Designing a minibinder against the cysteine-rich CPCC protein from Bacillales

Target sequence: MICCGTNELRVEADIGADPIWCNSCLMNLNLEDIAISKSLKQEMMDWVQQYGGWIDWKNEGQWVPNGLELERLHNEHGERLTEKVKQELGPKYKVVFSKSAYGWTP

Starting binder: NLRLLSGWRMLRKITMKIGNKVVEFDLYVYEDTFAVVAYLVDKNGDPDESTGEEAYLDTIDEVKTYIRRFKDERNNQ

Here is the predicted structure of the unmutated complex.
């Protein structure tokens, strides 16, 4: 039971956040509290560190060159990590992936 | 507070639980500098402006590292 009386987790990246959230209340969780292998935790932390590399943060959130492809590849990698999380936690958990979408427009 | 200062542009708000507290990180940019302000969030869901801790950083990677370190220091206390 993670929180909100549910075993539903969400894999999603954001700046500086652990990439695991309660899918009911959207509270950011501590990855160290999730019962998955140390190696998978490290892969997820490396993955989230790359978040936002397709955004030109200093120029009103414009795309970097080839930004759409960079975001697509990051999301594909996140989908694979989400499947690994599902496999390690077993069928008691529902784990969903929430892909990153470019959202720095006015 | 940076949210009220002319010239700084709000990029993102990121809210997370750190230890037993909820923290809002407000990310700003001005020219070539990022600013991150961390506020404790009160019971009404509003950032408590009196609790703001500011950091000024040159790159988005430094911002990510600052937020990570902020969390680690407080989760281990």

All structures and binding outcomes here were predicted by computer, and none was measured in an assay.

1. The first design made the edits T15R, Y30V and P47V. Binder Thr15, on the first strand, only grazed target Trp21, while Tyr30 and Pro47 had no lasting target contact. It outperformed the starting binder in silico and became the baseline. Arg15 brushed target Trp21 and Asn28, and binder Arg9 gained a hydrogen bond to the backbone of target Lys58. No single edit could be credited.

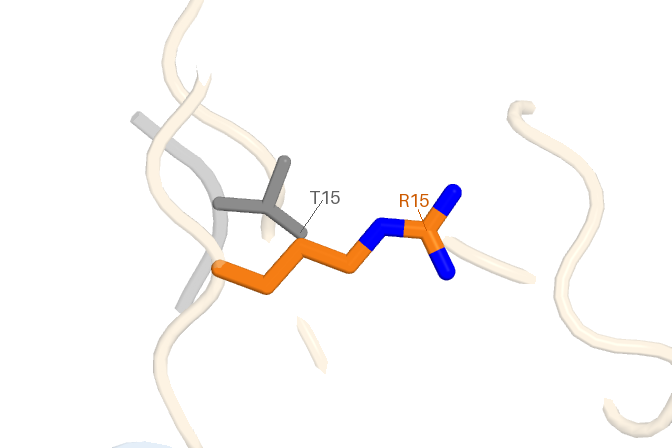
T15R, with the old side chain gray and the new one orange; target residues, blue in close-ups, are too distant to appear here. Only one of the repeated predictions is pictured each time, with dashes for its possible hydrogen bonds; only those that persist from model to model count as bonds in the text.

2. L27Q and D32H changed binder Leu27, which lacked a target partner, and loop residue Asp32, which held target Lys58 by a salt bridge and a backbone hydrogen bond. The design was expected to be a weaker binder and was dropped. His32 kept the backbone bond and packed against that lysine, but the lost charge pairing probably hurt.

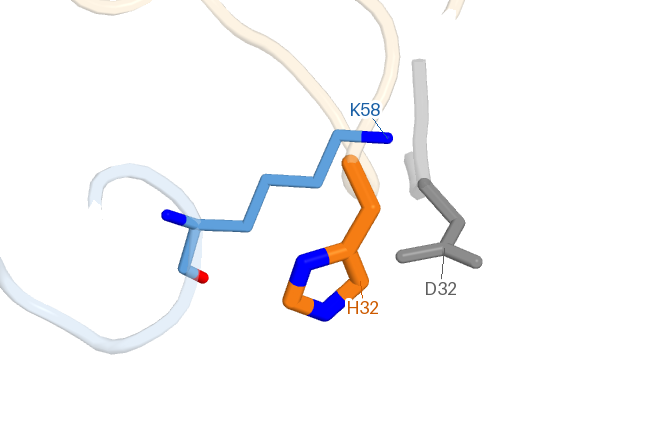
D32H beside target Lys58.

3. I60F and K71Y altered the binder's helix, where Ile60 rested on target Ile15 and Trp57, and Lys71 paired with target Asp18. This design greatly underperformed in silico, so the baseline stood. Phe60 kept both contacts and added target Gly52, while Tyr71 traded the salt bridge for a hydrogen bond to target Asn30. That trade seemed the likelier cost.

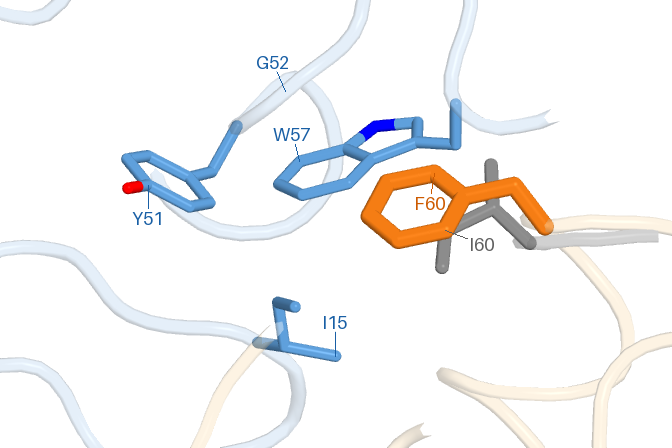
I60F among target Ile15, Tyr51, Gly52 and Trp57.

4. E24R and V29L fell on the binder's second strand, where Glu24 had no consistent partner and Val29 touched target Lys58. Expected to be a stronger binder, the design became the baseline. Leu29 kept that contact and Arg24 made none. Elsewhere, binder Ile14 moved from target Ile15 to Trp21, and binder Arg15 packed against target Met27 and paired backbones with Asn28. Better seating of the first strand may have helped.

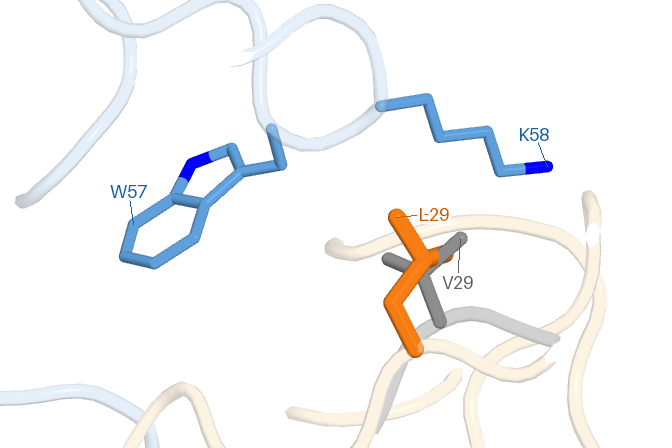
V29L near target Trp57 and Lys58.

5. D32I and K71E replaced binder Asp32 and Lys71, which formed salt bridges with target Lys58 and Asp18, respectively. The result was expected to be a much weaker binder and was discarded. Ile32 retained only its backbone hydrogen bond, and Glu71 put a negative charge beside target Asp18. Lost attraction and new repulsion probably combined.

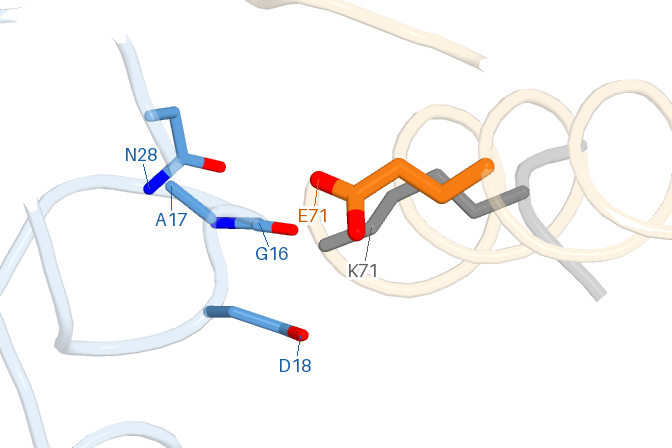
K71E with target Gly16, Ala17, Asp18 and Asn28.

6. R9K, R12E and M16I edited the binder's first strand. Arg9 had paired with target Glu60, and Met16 had touched target Ala17 and Asn28. Arg12 had formed a salt bridge with target Asp14, a hydrogen bond with Tyr51 and a packing contact with Trp57. The design underperformed heavily in silico and was dropped. Ile16 kept its partners, Lys9 barely reached target Glu60, and Glu12 faced target Asp14, making repulsion a likely contributor.

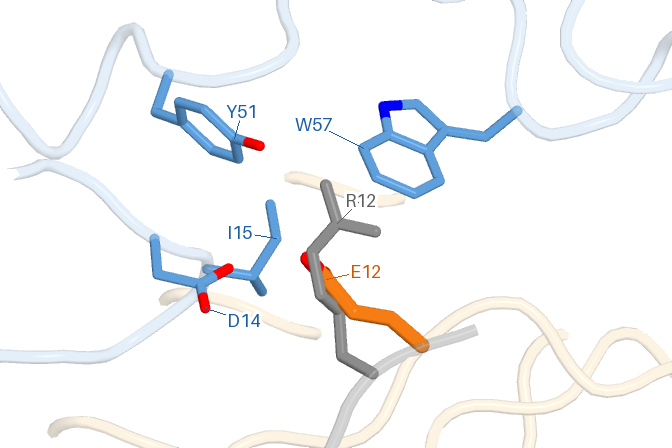
R12E with target Asp14, Ile15, Tyr51 and Trp57.

7. Next came L27Y and K64E. Binder Leu27 skimmed target Ile15, while Lys64 packed against it and hydrogen-bonded to the target backbone at Gln49 and Tyr51. A far weaker binder was expected, and the baseline stayed. Tyr27 hydrogen-bonded to target Asp14, but Glu64 made only glancing contacts and the binder shifted. Backbone carbonyls that accommodated a lysine plausibly repelled a carboxylate.

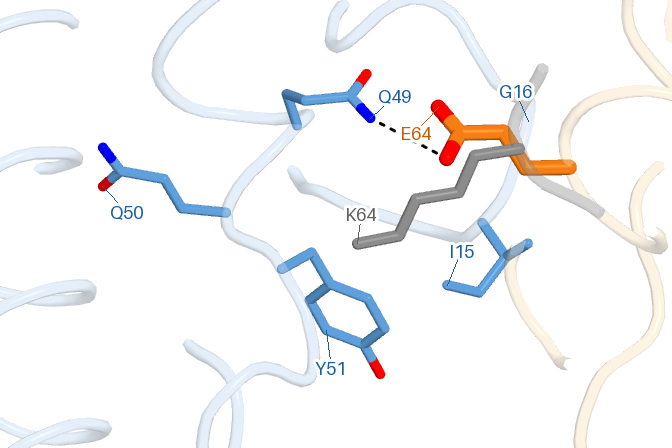
K64E near target Ile15, Gly16, Gln49, Gln50 and Tyr51.

8. L11E and I60Y replaced binder Leu11, which grazed target Trp57, and Ile60, which sat against target Ile15 and Trp57. The design roughly matched the baseline in silico and was not adopted. Tyr60 added packing with target Tyr51 and Gly52 and a hydrogen bond to the Tyr51 backbone, while Glu11 found no partner. Contacts lost by binder Arg9 and Arg12 may have offset the gains.

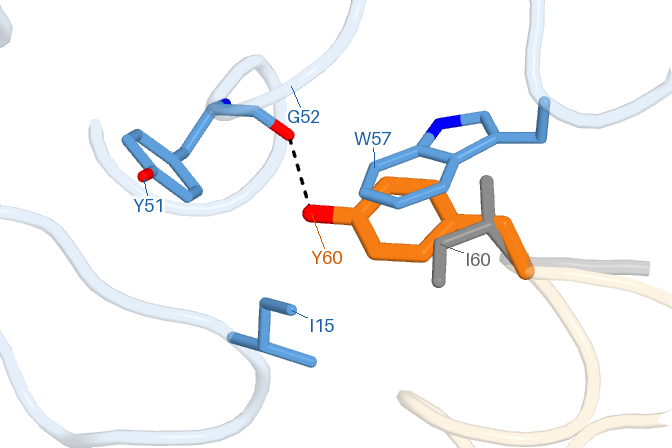
I60Y among target Ile15, Tyr51, Gly52 and Trp57.

9. V22A and N75L changed binder Val22, which leaned on target Met27 from the second strand, and helix residue Asn75, which brushed target Asn30. The design outperformed the baseline in silico, and both edits were carried forward. Their own contacts were unchanged and did not explain the gain. It may have been indirect, since binder Ile14 now reached target Ala17 and binder Ile67 reached target Ile15.

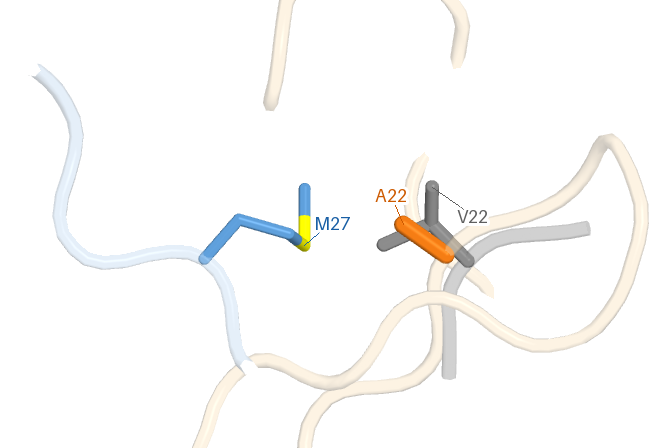
V22A beside target Met27.

10. R12L and R68F replaced binder arginines. Arg12 had engaged target Asp14 and Trp57, and Arg68 had paired with target Asp18 while contacting Gly16 and the Ala17 backbone. In silico, the design underperformed by a wide margin and was set aside. Leu12 packed against target Ile15 and Trp57, and Phe68 against target Gly16, Ala17, Met45 and Gln49. Extra nonpolar contact apparently could not replace the salt bridges to this acidic loop.

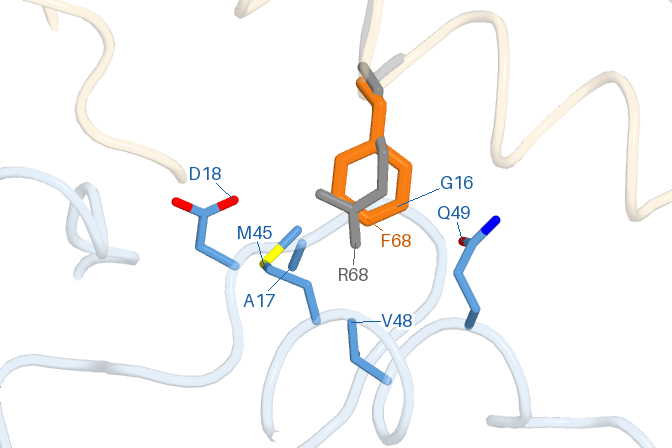
R68F with target Gly16, Ala17, Asp18, Met45, Val48 and Gln49.

11. M10G accompanied two reversions, R15T and A22V. Binder Met10 had no regular partner, Ala22 and Arg15 touched target Met27, and Arg15 also hydrogen-bonded to the target backbone at Cys25 and Asn28. The design was expected to be a much weaker binder and was not kept. Thr15 and Val22 still touched target Met27, but those hydrogen bonds vanished. Their loss may have mattered, and glycine could also have loosened the strand.

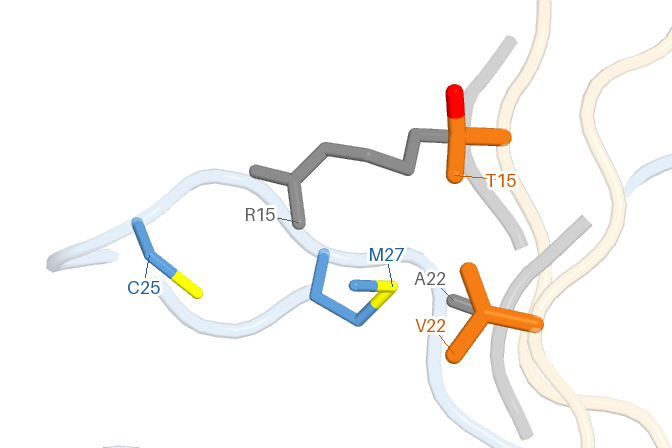
R15T and A22V with target Cys25 and Met27.

12. R9K and F34I changed binder Arg9, paired with target Glu60, and third-strand Phe34, which lay against target Trp57 and Lys58. The design sharply underperformed in silico, leaving the baseline in place. Lys9 preserved the salt bridge, whereas Ile34 lost steady contact, pointing to the missing aromatic ring as the likelier cause.

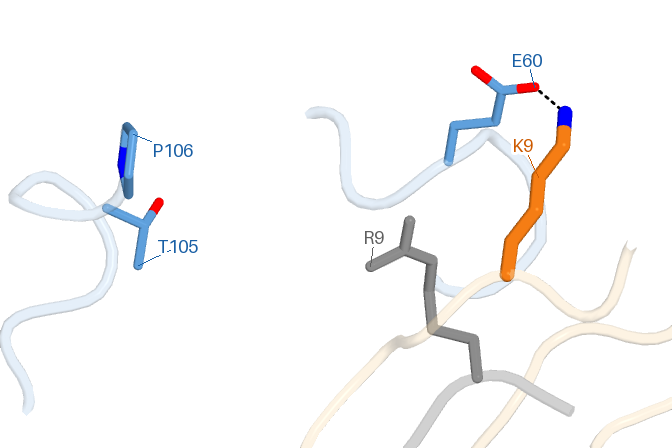
R9K near target Glu60, Thr105 and Pro106.

13. R12F and F34Q replaced binder Arg12 and Phe34, which both touched target Trp57 and also engaged target Asp14 and Lys58, respectively. Expected to be a far weaker binder, this design was dropped. It could not be placed reliably on the target, so its contacts were unknown. Removing a salt bridge and aromatic packing together may have left it poorly anchored.

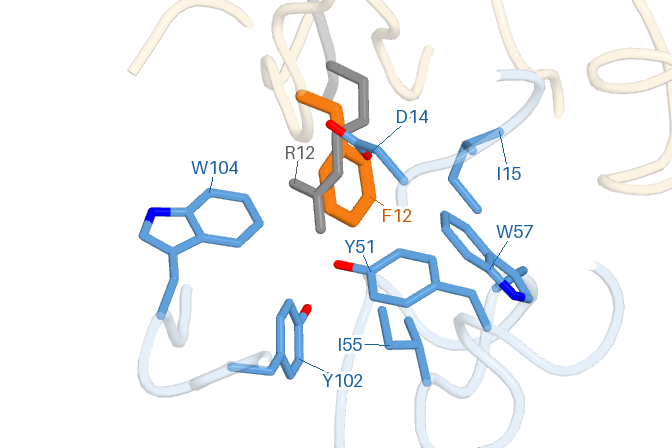
R12F with nearby target residues, including Asp14, Ile15, Tyr51 and Trp57.

14. L11M, R15T and I60L came together. Binder Leu11 had brushed target Trp57, Arg15 had held target Cys25, Met27 and Asn28, and Ile60 had covered target Ile15 and Trp57. The design greatly underperformed in silico and was discarded. Met11 packed against target Trp57 and Trp104, and Leu60 kept its partners, but Thr15 retained only the backbone pairing with target Asn28. Losing the arginine's reach was again a plausible cause, though not an isolated one.

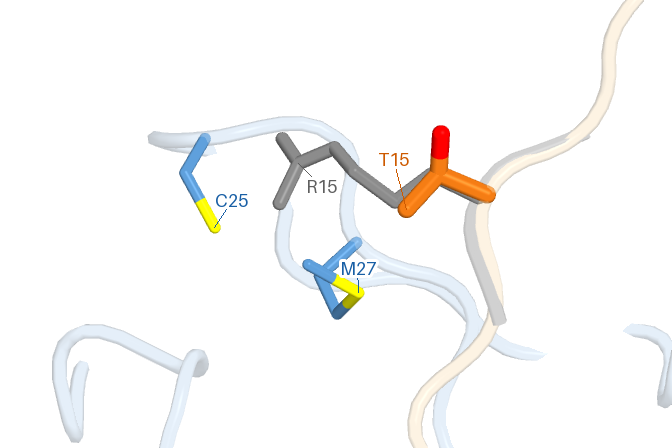
R15T beside target Cys25 and Met27.

15. L11F and K64L changed binder Leu11, at the fringe of target Trp57, and Lys64, which contacted target Ile15 and the Gln49 and Tyr51 backbone. Binding was expected to be about the same, so the baseline remained. Phe11 packed against the tryptophan, while Leu64 lost the hydrogen bonds and only skimmed target Ile15 and Gly16. Either those bonds were dispensable or Phe11 compensated, suggesting that their loss alone did not explain design 7.

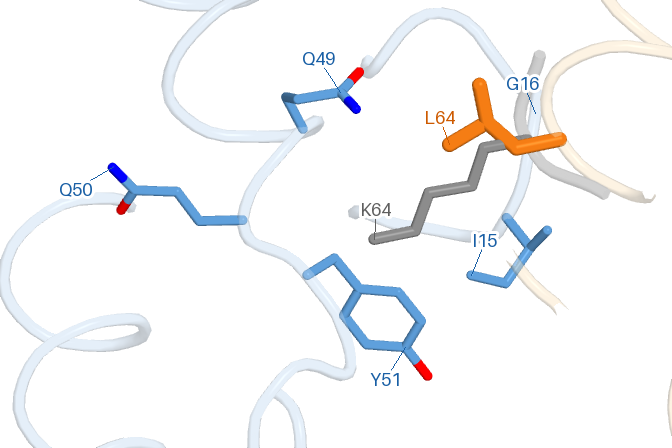
K64L near target Ile15, Gly16, Gln49, Gln50 and Tyr51.

16. M16L and I67L replaced binder Met16, resting on target Ala17 and Asn28, and Ile67, resting on target Ile15 and Gly16. A much weaker binder was expected, and neither edit was kept. Both leucines retained those partners, so direct contacts did not explain the drop. Altered shape may have unsettled the first strand, where binder Ile14 left target Ala17 and Trp21, and binder Arg15 lost its backbone pairing.

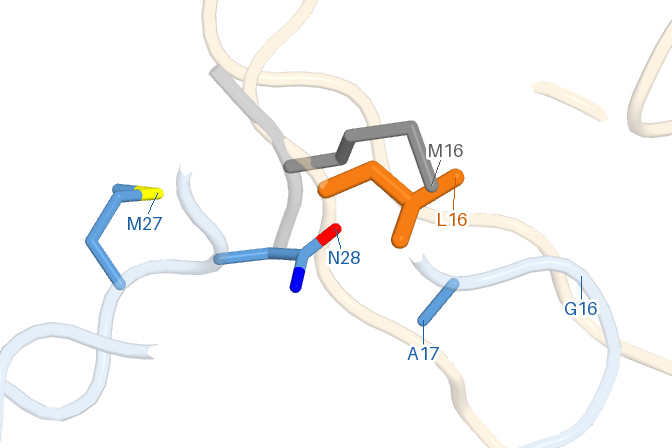
M16L with target Gly16, Ala17, Met27 and Asn28.

The best overall was design 9, carrying T15R, V22A, E24R, V29L, Y30V, P47V and N75L. It far outperformed the starting binder in silico, with a confidently predicted interface.

Final binder: NLRLLSGWRMLRKIRMKIGNKAVRFDLYLVEDTFAVVAYLVDKNGDVDESTGEEAYLDTIDEVKTYIRRFKDERLNQ

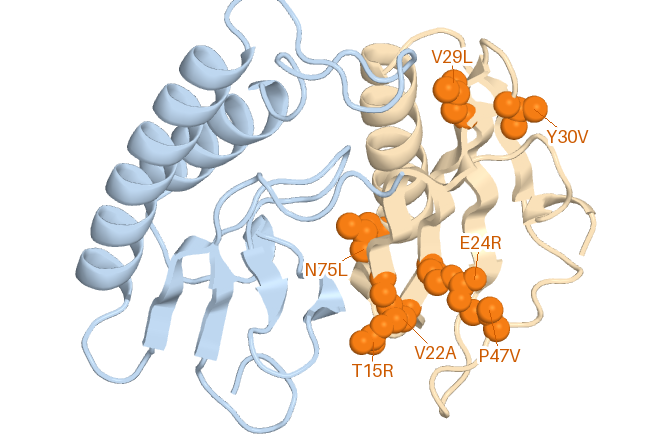
The final complex, with the target pale blue, the binder pale orange and side chains that differ from the start as orange spheres.

The predictions favored complementary charges: binder Arg12 against target Asp14, Arg68 and Lys71 against target Asp18, Asp32 against target Lys58, and a basic residue at binder position 9 against target Glu60. They also favored a first strand paired with the backbone of target Asn28, with the long binder Arg15 reaching target Cys25 and Met27. Nonpolar packing came from aromatic binder Phe34 on target Trp57, Ile14 and Met16 around target Ala17, and Ile60 and Ile67 on target Ile15. Binder positions 11, 60 and 64 tolerated some changes.

The edits to avoid were acids at binder positions 12, 64 and 71, hydrophobic replacements for salt bridges, and loss of the ring at 34. Even conservative swaps at 16 and 67 fared poorly together. Because every design combined edits, these preferences remained inferences from predicted binding.